# An antibody Fv against nitrogen regulatory protein P-II

The binder covered a largely helical surface of the bacterial nitrogen regulatory protein P-II, where acidic and basic side chains surrounded a small hydrophobic patch. All structures and binding effects described here came from computation, not experiment.

Target: MPKLVHIFHRFEFKEAVEAILDRQGIDSFVRLPMAEGRDKDGKHHGSQVFPGNMSLVQALVEDERVEDLLEELRRFKQSRPAHEHLRVAVVAVERTL

Starting design: VH: EVQLQQSGAELVRPGALVKLSCKASGFTLTNYSIHWVKQRPEQGLELIGWIFLDTGKIIYDPKFQDKASITADTSSNTAYLQLSSLTSEDTAVYYCARDVFPPLEYWGQGTTLTVSS VL: DIKMTQSPSSMSASLGESVTITCKASRDLRSMVSWYQQKPWKSPKTLIYYAKSLEDGVPSRFSGSGSGQDYSLTISSLESDDTATYYCLQGYNFVYTFGSGTKLELK

Predicted complex (target, then binder):
């Protein structure tokens, strides 16, 4: 059973995160750019209240690949202070089509 | 401050074995990838391999798989490169560097290895 | 295994001129390219990472460009201190690959 992996990353690291997915053989994912809960009328200048330029990657990852993916994401997160905002969650999947 | 301090120059005979060291200060070695890089005179830079001690992962360039052995000692915060069956082709400067994913940063000062009969 | 073809292998230029060094990869690198300066008897120094991002403390006359398989380093307003060998690096796969280097000399 695959796992659903959520990768929340700053937009500027889009290519770095996609390179990680490529190295791990993960070629199918969805990215939700700017999928933060901003007020659409712009009253709060959203960049001040919500982290600006964040993206969410969602991927169904075969269970046997998850630990290697997490290892590389952890190396990325730890390598620079700027990378520390990376958040990763692995969610069990009950059923999939 | 982040530093990598490498061991001193080595003069060795062909067929011998040598172990080069790379001591980290200002950070815990196990939390980062340490790469080893070879530079021969008038030639470019070649990655030998790297270690990520947190998980025990070690990766070698296939060209060095039978030549090099990368290890680390967490108690002394030191990474090691062992080279075996030395020939004149192994005469080079050897660097260690911390991967910041990418690039490689915080390069050590280099260790000159001379293999001479 | 990724091949990095760096050109030229050497060049001469005058103070104040602009030069461009190129690297071509055997595959799309997703901008996982770094550029280094190495002076004789010194460790390499990072100039550019993620193809275009300037490392802290590096003068803005250094700039990176490119995407996909084609990347370049441009040095504008050359100074005598820019005499060095320059290398590109792909950081896309598990085993990083350096370009062959470009030796830059100022007249």
């Amino acid at each position: 059973m695959p796992k659903l992996v959520h990768i929340f990353h700053r937009f500027e690291f889009k290519e770095a995160v996609e390179a990680i997915l490529d190295r791990q053989g993960i070629d199918s994912f969805v990215r939700l750019p700017m999928a933060e809960g901003r007020d659409k009328d712009g009253k709060h200048h959203g960049s001040q209240v919500f982290p600006g330029n964040m993206s969410l990657v969602q991927a169904l990852v075969e269970d046997e690949r998850v630990e290697d993916l997490l290892e590389e994401l952890r190396r990325f997160k730890q390598s620079r202070p700027a990378h520390e905002h990376l958040r990763v969650a692995v969610v069990a999947v009950e059923r999939t089509l | 401050e982040v530093q990598l301090q490498q061991s001193g120059a080595e003069l060795v005979r062909p067929g011998a074995l040598v172990k080069l060291s790379c001591k980290a200060s200002g950070f815990t070695l196990t939390n980062y990838s340490i790469h080893w890089v070879k530079q021969r005179p008038e030639q470019g830079l070649e990655l030998i391999g790297w270690i990520f001690l947190d998980t025990g992962k070690i990766i070698y360039d296939p060209k060095f798989q039978d030549k090099a052995s990368i290890t680390a000692d967490t108690s002394s915060n030191t990474a090691y490169l062992q080279l075996s069956s030395l020939t004149s082709e192994d005469t080079a400067v050897y660097y260690c560097a911390r991967d910041v994913f990418p690039p490689l940063e915080y390069w050590g000062q280099g260790t000159t290895l001379t293999v001479s009969s | 295994d990724i091949k990095m073809t760096q050109s030229p292998s050497s060049m001469s230029a005058s103070l104040g001129e602009s030069v461009t060094i190129t690297c071509k990869a055997s595959r799309d690198l997703r901008s996982m390219v770094s550029w280094y300066q190495q002076k004789p008897w010194k460790s390499p120094k990072t100039l550019i990472y993620y193809a275009k991002s300037l490392e802290d403390g590096v003068p803005s006359r250094f700039s990176g460009s490119g995407s996909g398989q084609d990347y370049s380093l441009t040095i504008s307003s050359l100074e005598s201190d820019d005499t060095a060998t320059y290398y590109c690096l792909q950081g896309y796969n598990f085993v990083y690959t350096f370009g062959s280097g470009t030796k830059l000399e100022l007249k």

HC and LC mark the binder's heavy and light chains, each numbered sequentially; residues without a prefix belong to the target. Each trial was compared with the reference, the best design up to that point.

## The central patch and the HC edge

Trial 1 combined HC F101R with LC Y92F, and predicted binding was far weaker. HC F101, in CDR-H3, had rested against I20, E72, R75 and F76, while LC Y92, in CDR-L3, hydrogen-bonded to D22. No reliable pose emerged, and either the charge in a partly hydrophobic site or the missing hydroxyl could have been responsible.

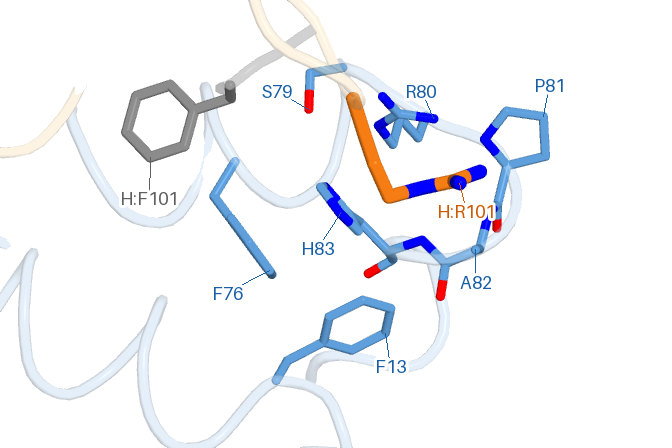
HC F101R overlaid on the reference pose near F76, S79 and R80, with the old side chain gray, the new one orange and target residues blue. Each close-up shows one of several predicted models, with close polar atoms joined by dashes; only those that persist from model to model count as bonds in the text.

In trial 2, HC D54Y left predicted binding essentially unchanged. This CDR-H2 position traded a salt bridge with R74 for a hydrogen bond and packing against the same arginine, suggesting that the charge was replaceable. The starting design remained the reference.

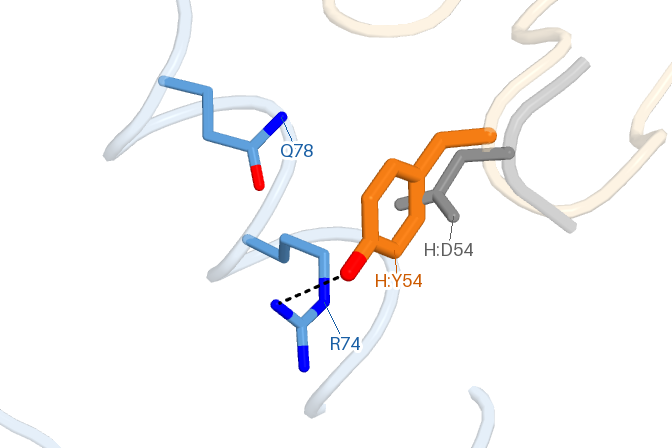
HC D54Y beside R74 and Q78.

Trial 3 paired HC N31D with HC F52D and was less likely to bind, by the model. HC D31, in CDR-H1, kept its backbone hydrogen bond to Q78. HC D52 formed a salt bridge with R75, but gave up the ring's packing on E71 and R75 and brought negative charge near E71, plausibly a poor exchange.

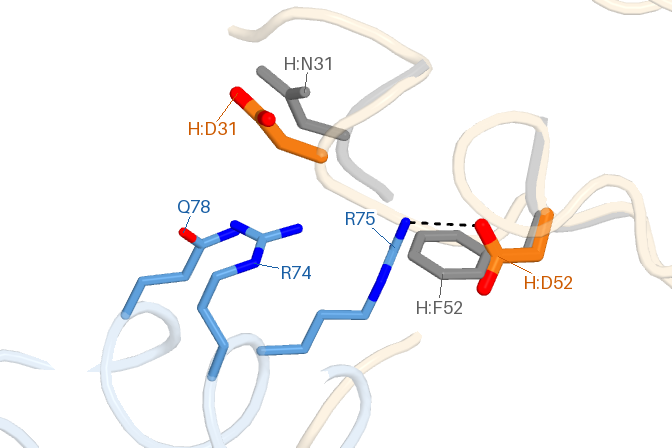
HC F52D and HC N31D near R74, R75 and Q78.

With HC K57N and LC Y50S, trial 4 gave much weaker predicted binding. The lysine had formed a salt bridge with E71; the CDR-L2 tyrosine had covered F13 and A16 and hydrogen-bonded to H83. The variant could not be placed confidently, and neither substitution could be singled out.

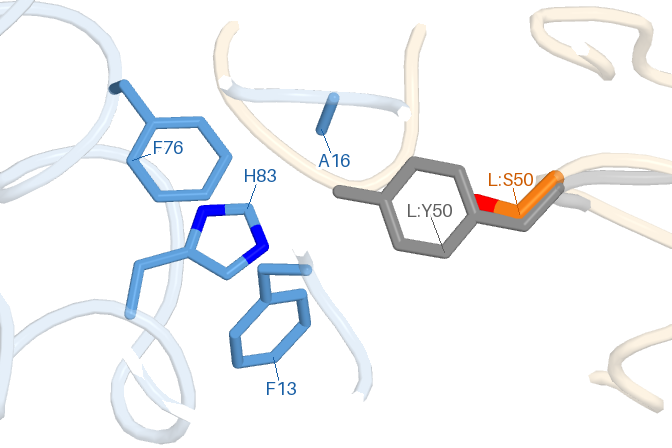
LC Y50S overlaid on the reference pose near F13, A16, F76 and H83.

LC G91P, in trial 5, made binding far less likely, by the model. The glycine had only grazed R23, so contacts did not explain the lack of a dependable pose. Proline may have restricted the CDR-L3 backbone.

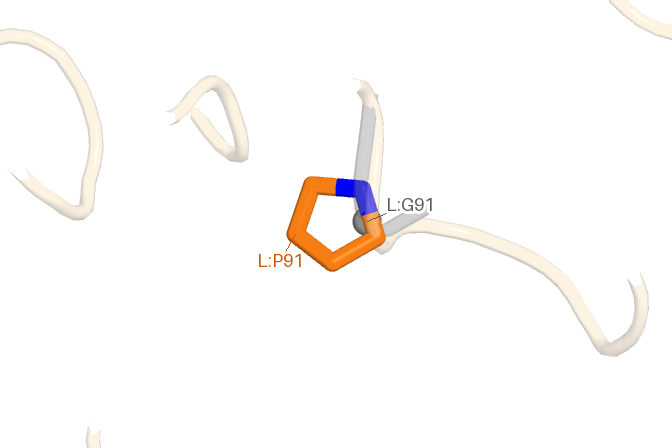
LC G91P overlaid on the reference pose, with no target residue close enough to draw.

Trial 6 introduced HC D54A and HC D99L, and predicted binding fell sharply. The pose became uncertain without these aspartates, one previously paired with R74 and the other lightly touching R75 and S79. Negative charge near the arginines may have mattered, although trial 2 had tolerated its removal at HC 54.

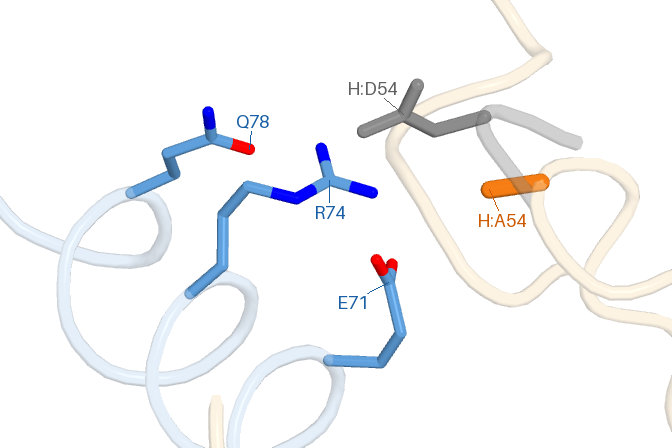
HC D54A near E71, R74 and Q78.

In trial 7, HC T55R strengthened predicted binding. Threonine had contacted only E71. The longer, positive arginine formed salt bridges with D68 and E71, packed along E67 and E71, and hydrogen-bonded to the E67 backbone. Its reach and charge apparently suited this acidic stretch, and the variant became the reference.

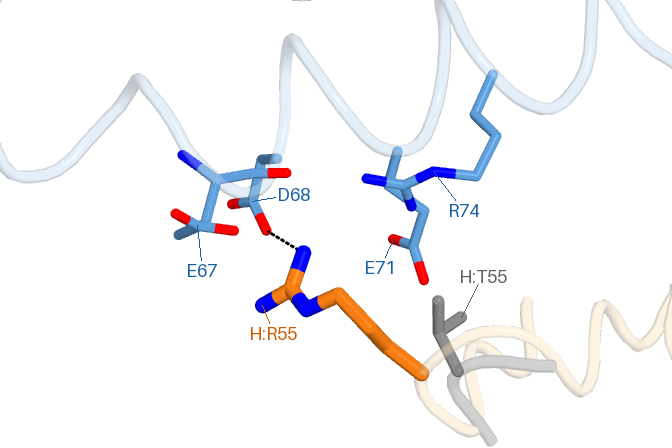
HC T55R among E67, D68, E71 and R74.

## The CDR-L1, CDR-H1 and CDR3 contacts

Trial 8 tested LC R30Y, which was much less likely to bind, by the model. The CDR-L1 arginine had formed salt bridges with E15, E18 and D22, whereas tyrosine merely lay against E15. A neutral ring probably could not replace positive charge at this acidic cluster.

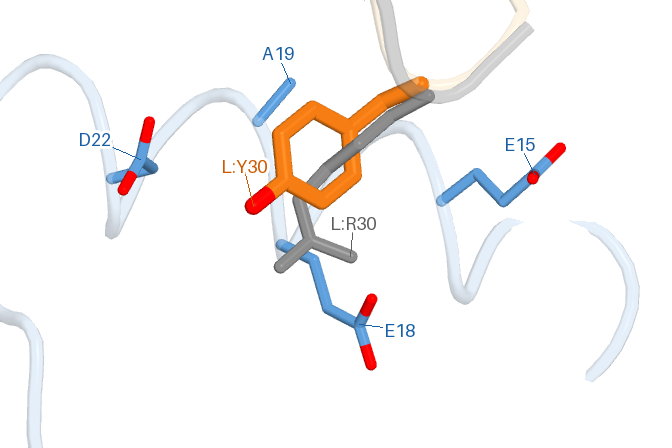
LC R30Y facing E15, E18, A19 and D22.

HC S33Q followed in trial 9, with far weaker predicted binding. Glutamine still touched R75 but lacked serine's hydrogen bond to it, and HC N31, HC Y32 and HC W50 lost their contacts with Q78, S79 and R75, respectively. The larger side chain may have crowded the site.

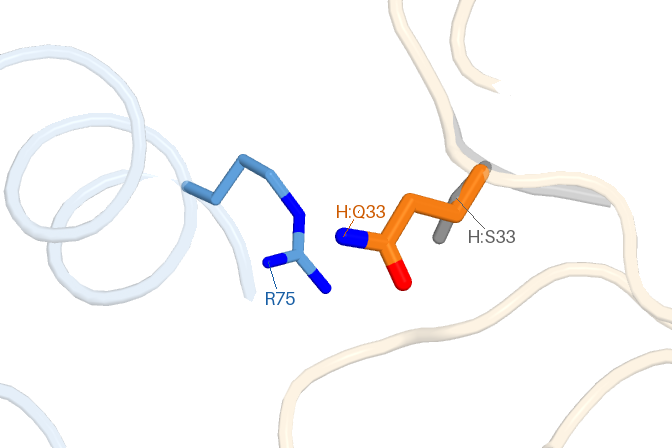
HC S33Q beside R75.

Trial 10 made LC Y92F alone, and predicted binding dropped steeply. Phenylalanine preserved the packing on A19 and D22 and the backbone hydrogen bond to R23. Only the hydrogen bond to D22 disappeared, pointing to the tyrosine hydroxyl as the important group.

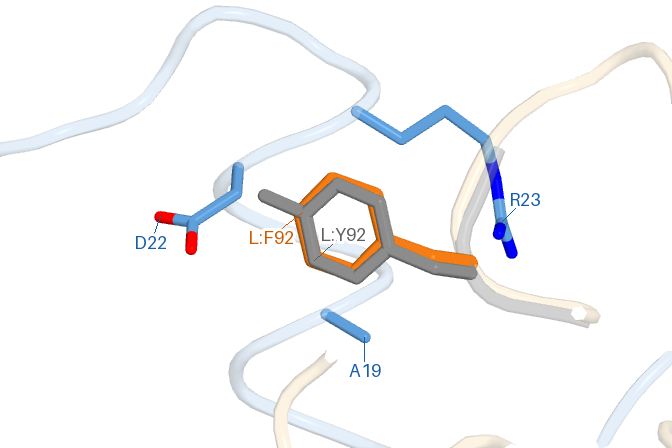
LC Y92F near A19, D22 and R23.

Trial 11 joined HC V100T with LC N93G and was more likely to bind, by the model. Threonine kept valine's packing on R80 and backbone hydrogen bond to S79, while its side chain took over hydrogen bonding to R80 from the backbone. LC 93 only brushed R23 before and after, though glycine may have loosened the loop. Neither substitution could be credited separately, and both entered the reference.

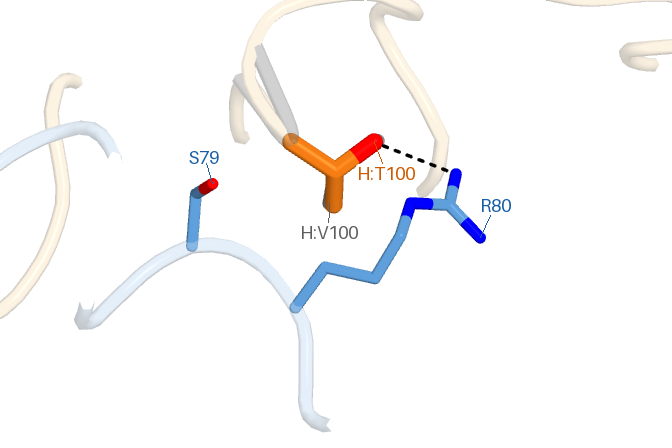
HC V100T beside S79 and R80.

For HC N31W with LC Y92R, in trial 12, predicted binding was far weaker. HC W31 lost the backbone hydrogen bond to Q78. LC R92 formed a salt bridge with D22 but no longer packed on A19 and D22, and HC salt bridges to E71 and E72 vanished. Matching charge at D22 did not offset the combined changes.

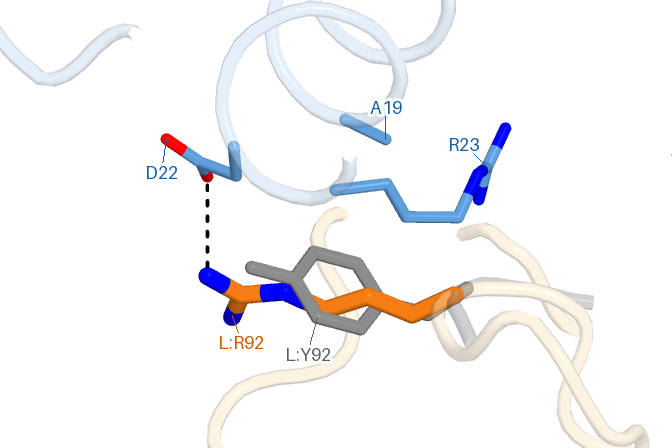
LC Y92R near A19, D22 and R23.

Trial 13 repeated LC Y92F on the updated reference, and binding was again far less likely, by the model. The ring kept its contacts while the hydrogen bond to D22 was lost, reinforcing the case for the hydroxyl.

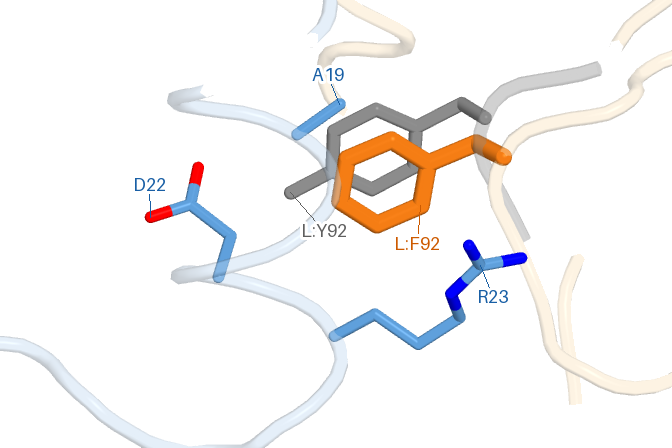
LC Y92F in trial 13, with A19, D22 and R23.

## Around F13, R74 and R80

In trial 14, LC Y50Q greatly weakened predicted binding. No trustworthy pose was found. Glutamine can hydrogen-bond, as tyrosine had to H83, but presumably could not replace the ring's broad face against F13 and A16.

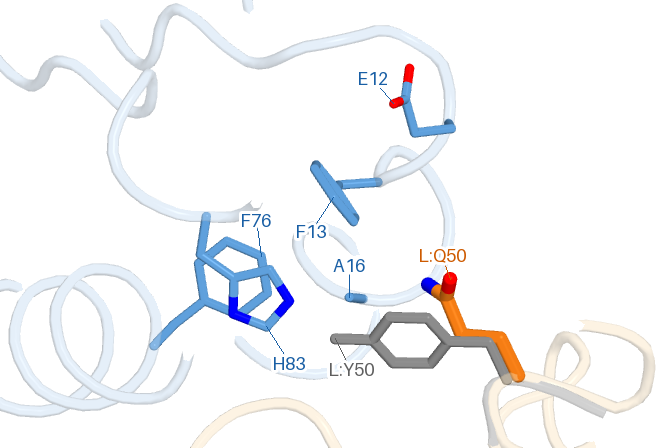
LC Y50Q overlaid on the reference pose near F13, A16 and H83.

Trial 15 combined LC Y49V and LC Y50G, giving weaker predicted binding. The framework tyrosine at LC 49 had leaned on R80, which valine scarcely reached, and glycine made no consistent target contact. The contacts did not explain why removing both rings cost less than LC Y50Q.

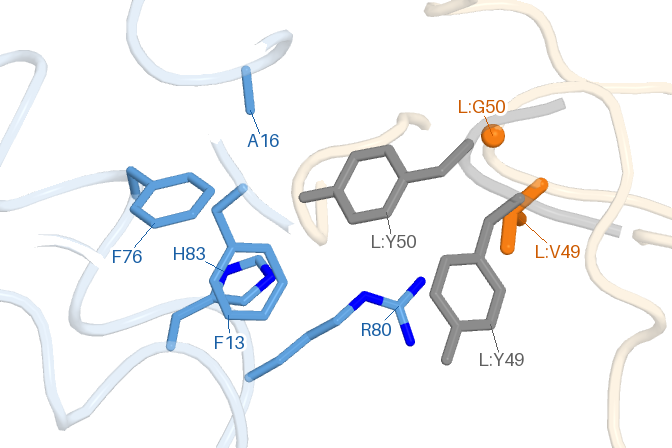
LC Y49V and LC Y50G near F13, A16, R80 and H83.

HC L53I with HC D54R, in trial 16, was far less likely to bind, by the model. HC 53 had no stable target contact in either form. HC R54 gained a salt bridge with E71 but placed positive charge beside R74, the aspartate's former partner. That repulsion may have contributed to the accompanying loss of contacts with R75, Q78 and S79.

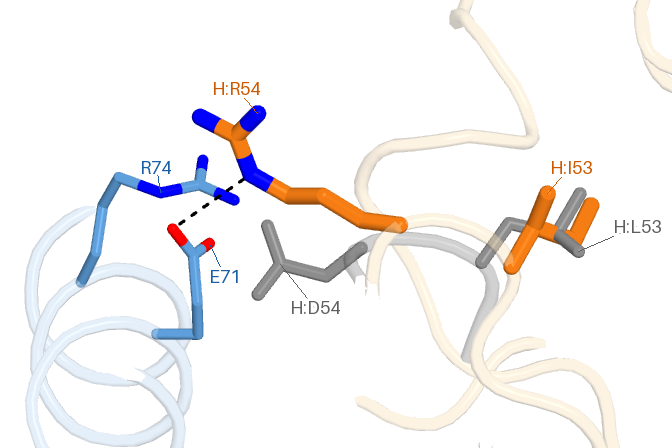
HC L53I and HC D54R near E71 and R74.

Trial 17 brought together HC Y32T and LC Y50L, and predicted binding was much weaker. The tyrosines had contacted S79 and the F13, A16 and H83 patch, respectively. With no convincing pose, the effects could not be separated, though the result fitted a preference for tyrosine at LC 50.

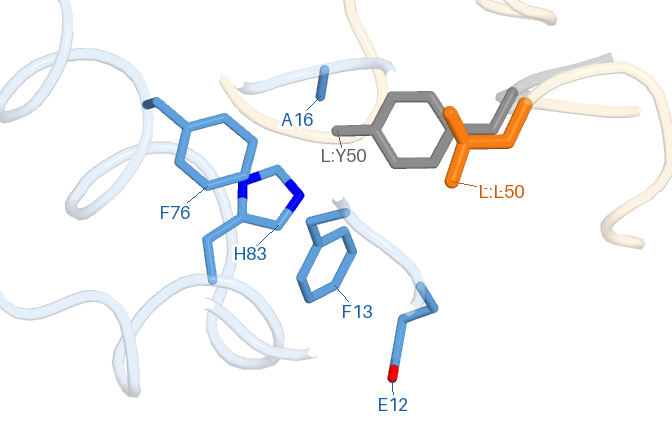
LC Y50L overlaid on the reference pose near F13, A16 and H83.

In trial 18, HC T100L with HC F101L gave stronger predicted binding. HC L100 kept the backbone hydrogen bond to S79 but lost threonine's contacts with R80. HC L101 stayed against R75 and F76, leaving I20 and R23 and reaching S79. The leucines may have fitted better, but the contacts did not clearly explain the gain. Both were kept.

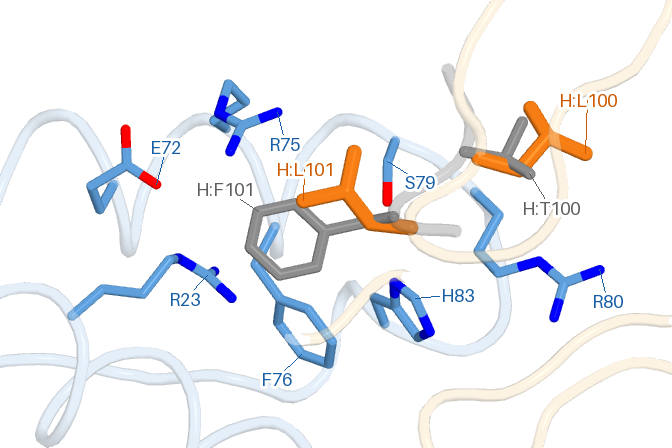
HC T100L and HC F101L near R75, F76, S79 and R80.

## The whole interface

The trial 18 design was the best overall, with a confidently modelled interface and far stronger predicted binding than the start. It carried HC T55R, HC V100L, HC F101L and LC N93G.

Final design: VH: EVQLQQSGAELVRPGALVKLSCKASGFTLTNYSIHWVKQRPEQGLELIGWIFLDRGKIIYDPKFQDKASITADTSSNTAYLQLSSLTSEDTAVYYCARDLLPPLEYWGQGTTLTVSS VL: DIKMTQSPSSMSASLGESVTITCKASRDLRSMVSWYQQKPWKSPKTLIYYAKSLEDGVPSRFSGSGSGQDYSLTISSLESDDTATYYCLQGYGFVYTFGSGTKLELK

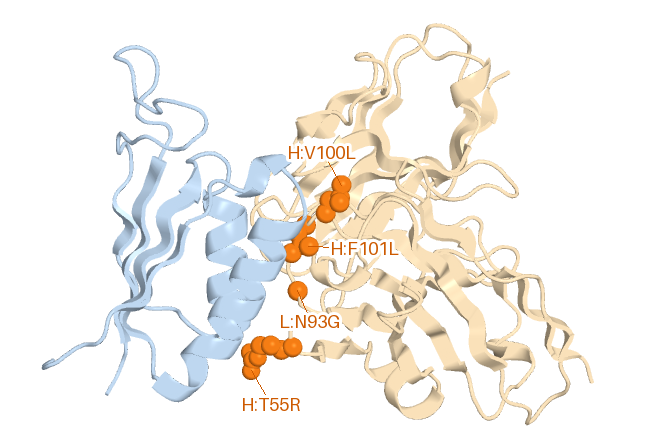
The final complex, with the target pale blue, the binder pale orange and side chains that differ from the start as orange spheres.

The predictions favored long, positive side chains at the acidic flanks: LC R30 against E15, E18 and D22, and HC R55, beside HC K57, against D68, E71 and E72. Between them, they favored leucines at HC 100 and HC 101 near F76 and S79, and a small hydrogen-bonding HC S33 at R75, with HC F52 packed alongside. Tyrosine was preferred at LC 50, covering F13 and A16 and bonding to H83, and at LC 92, where its hydroxyl met D22. HC 54 accepted aspartate or tyrosine beside R74.

The clearest things to avoid, by the model, were losing the LC R30 charge, the LC Y50 ring or the LC Y92 hydroxyl, enlarging HC S33, and placing proline at LC 91. Paired substitutions also cautioned, less directly, against aspartate at HC 52 and arginine at HC 54, where attraction to one target residue came with a like charge beside another.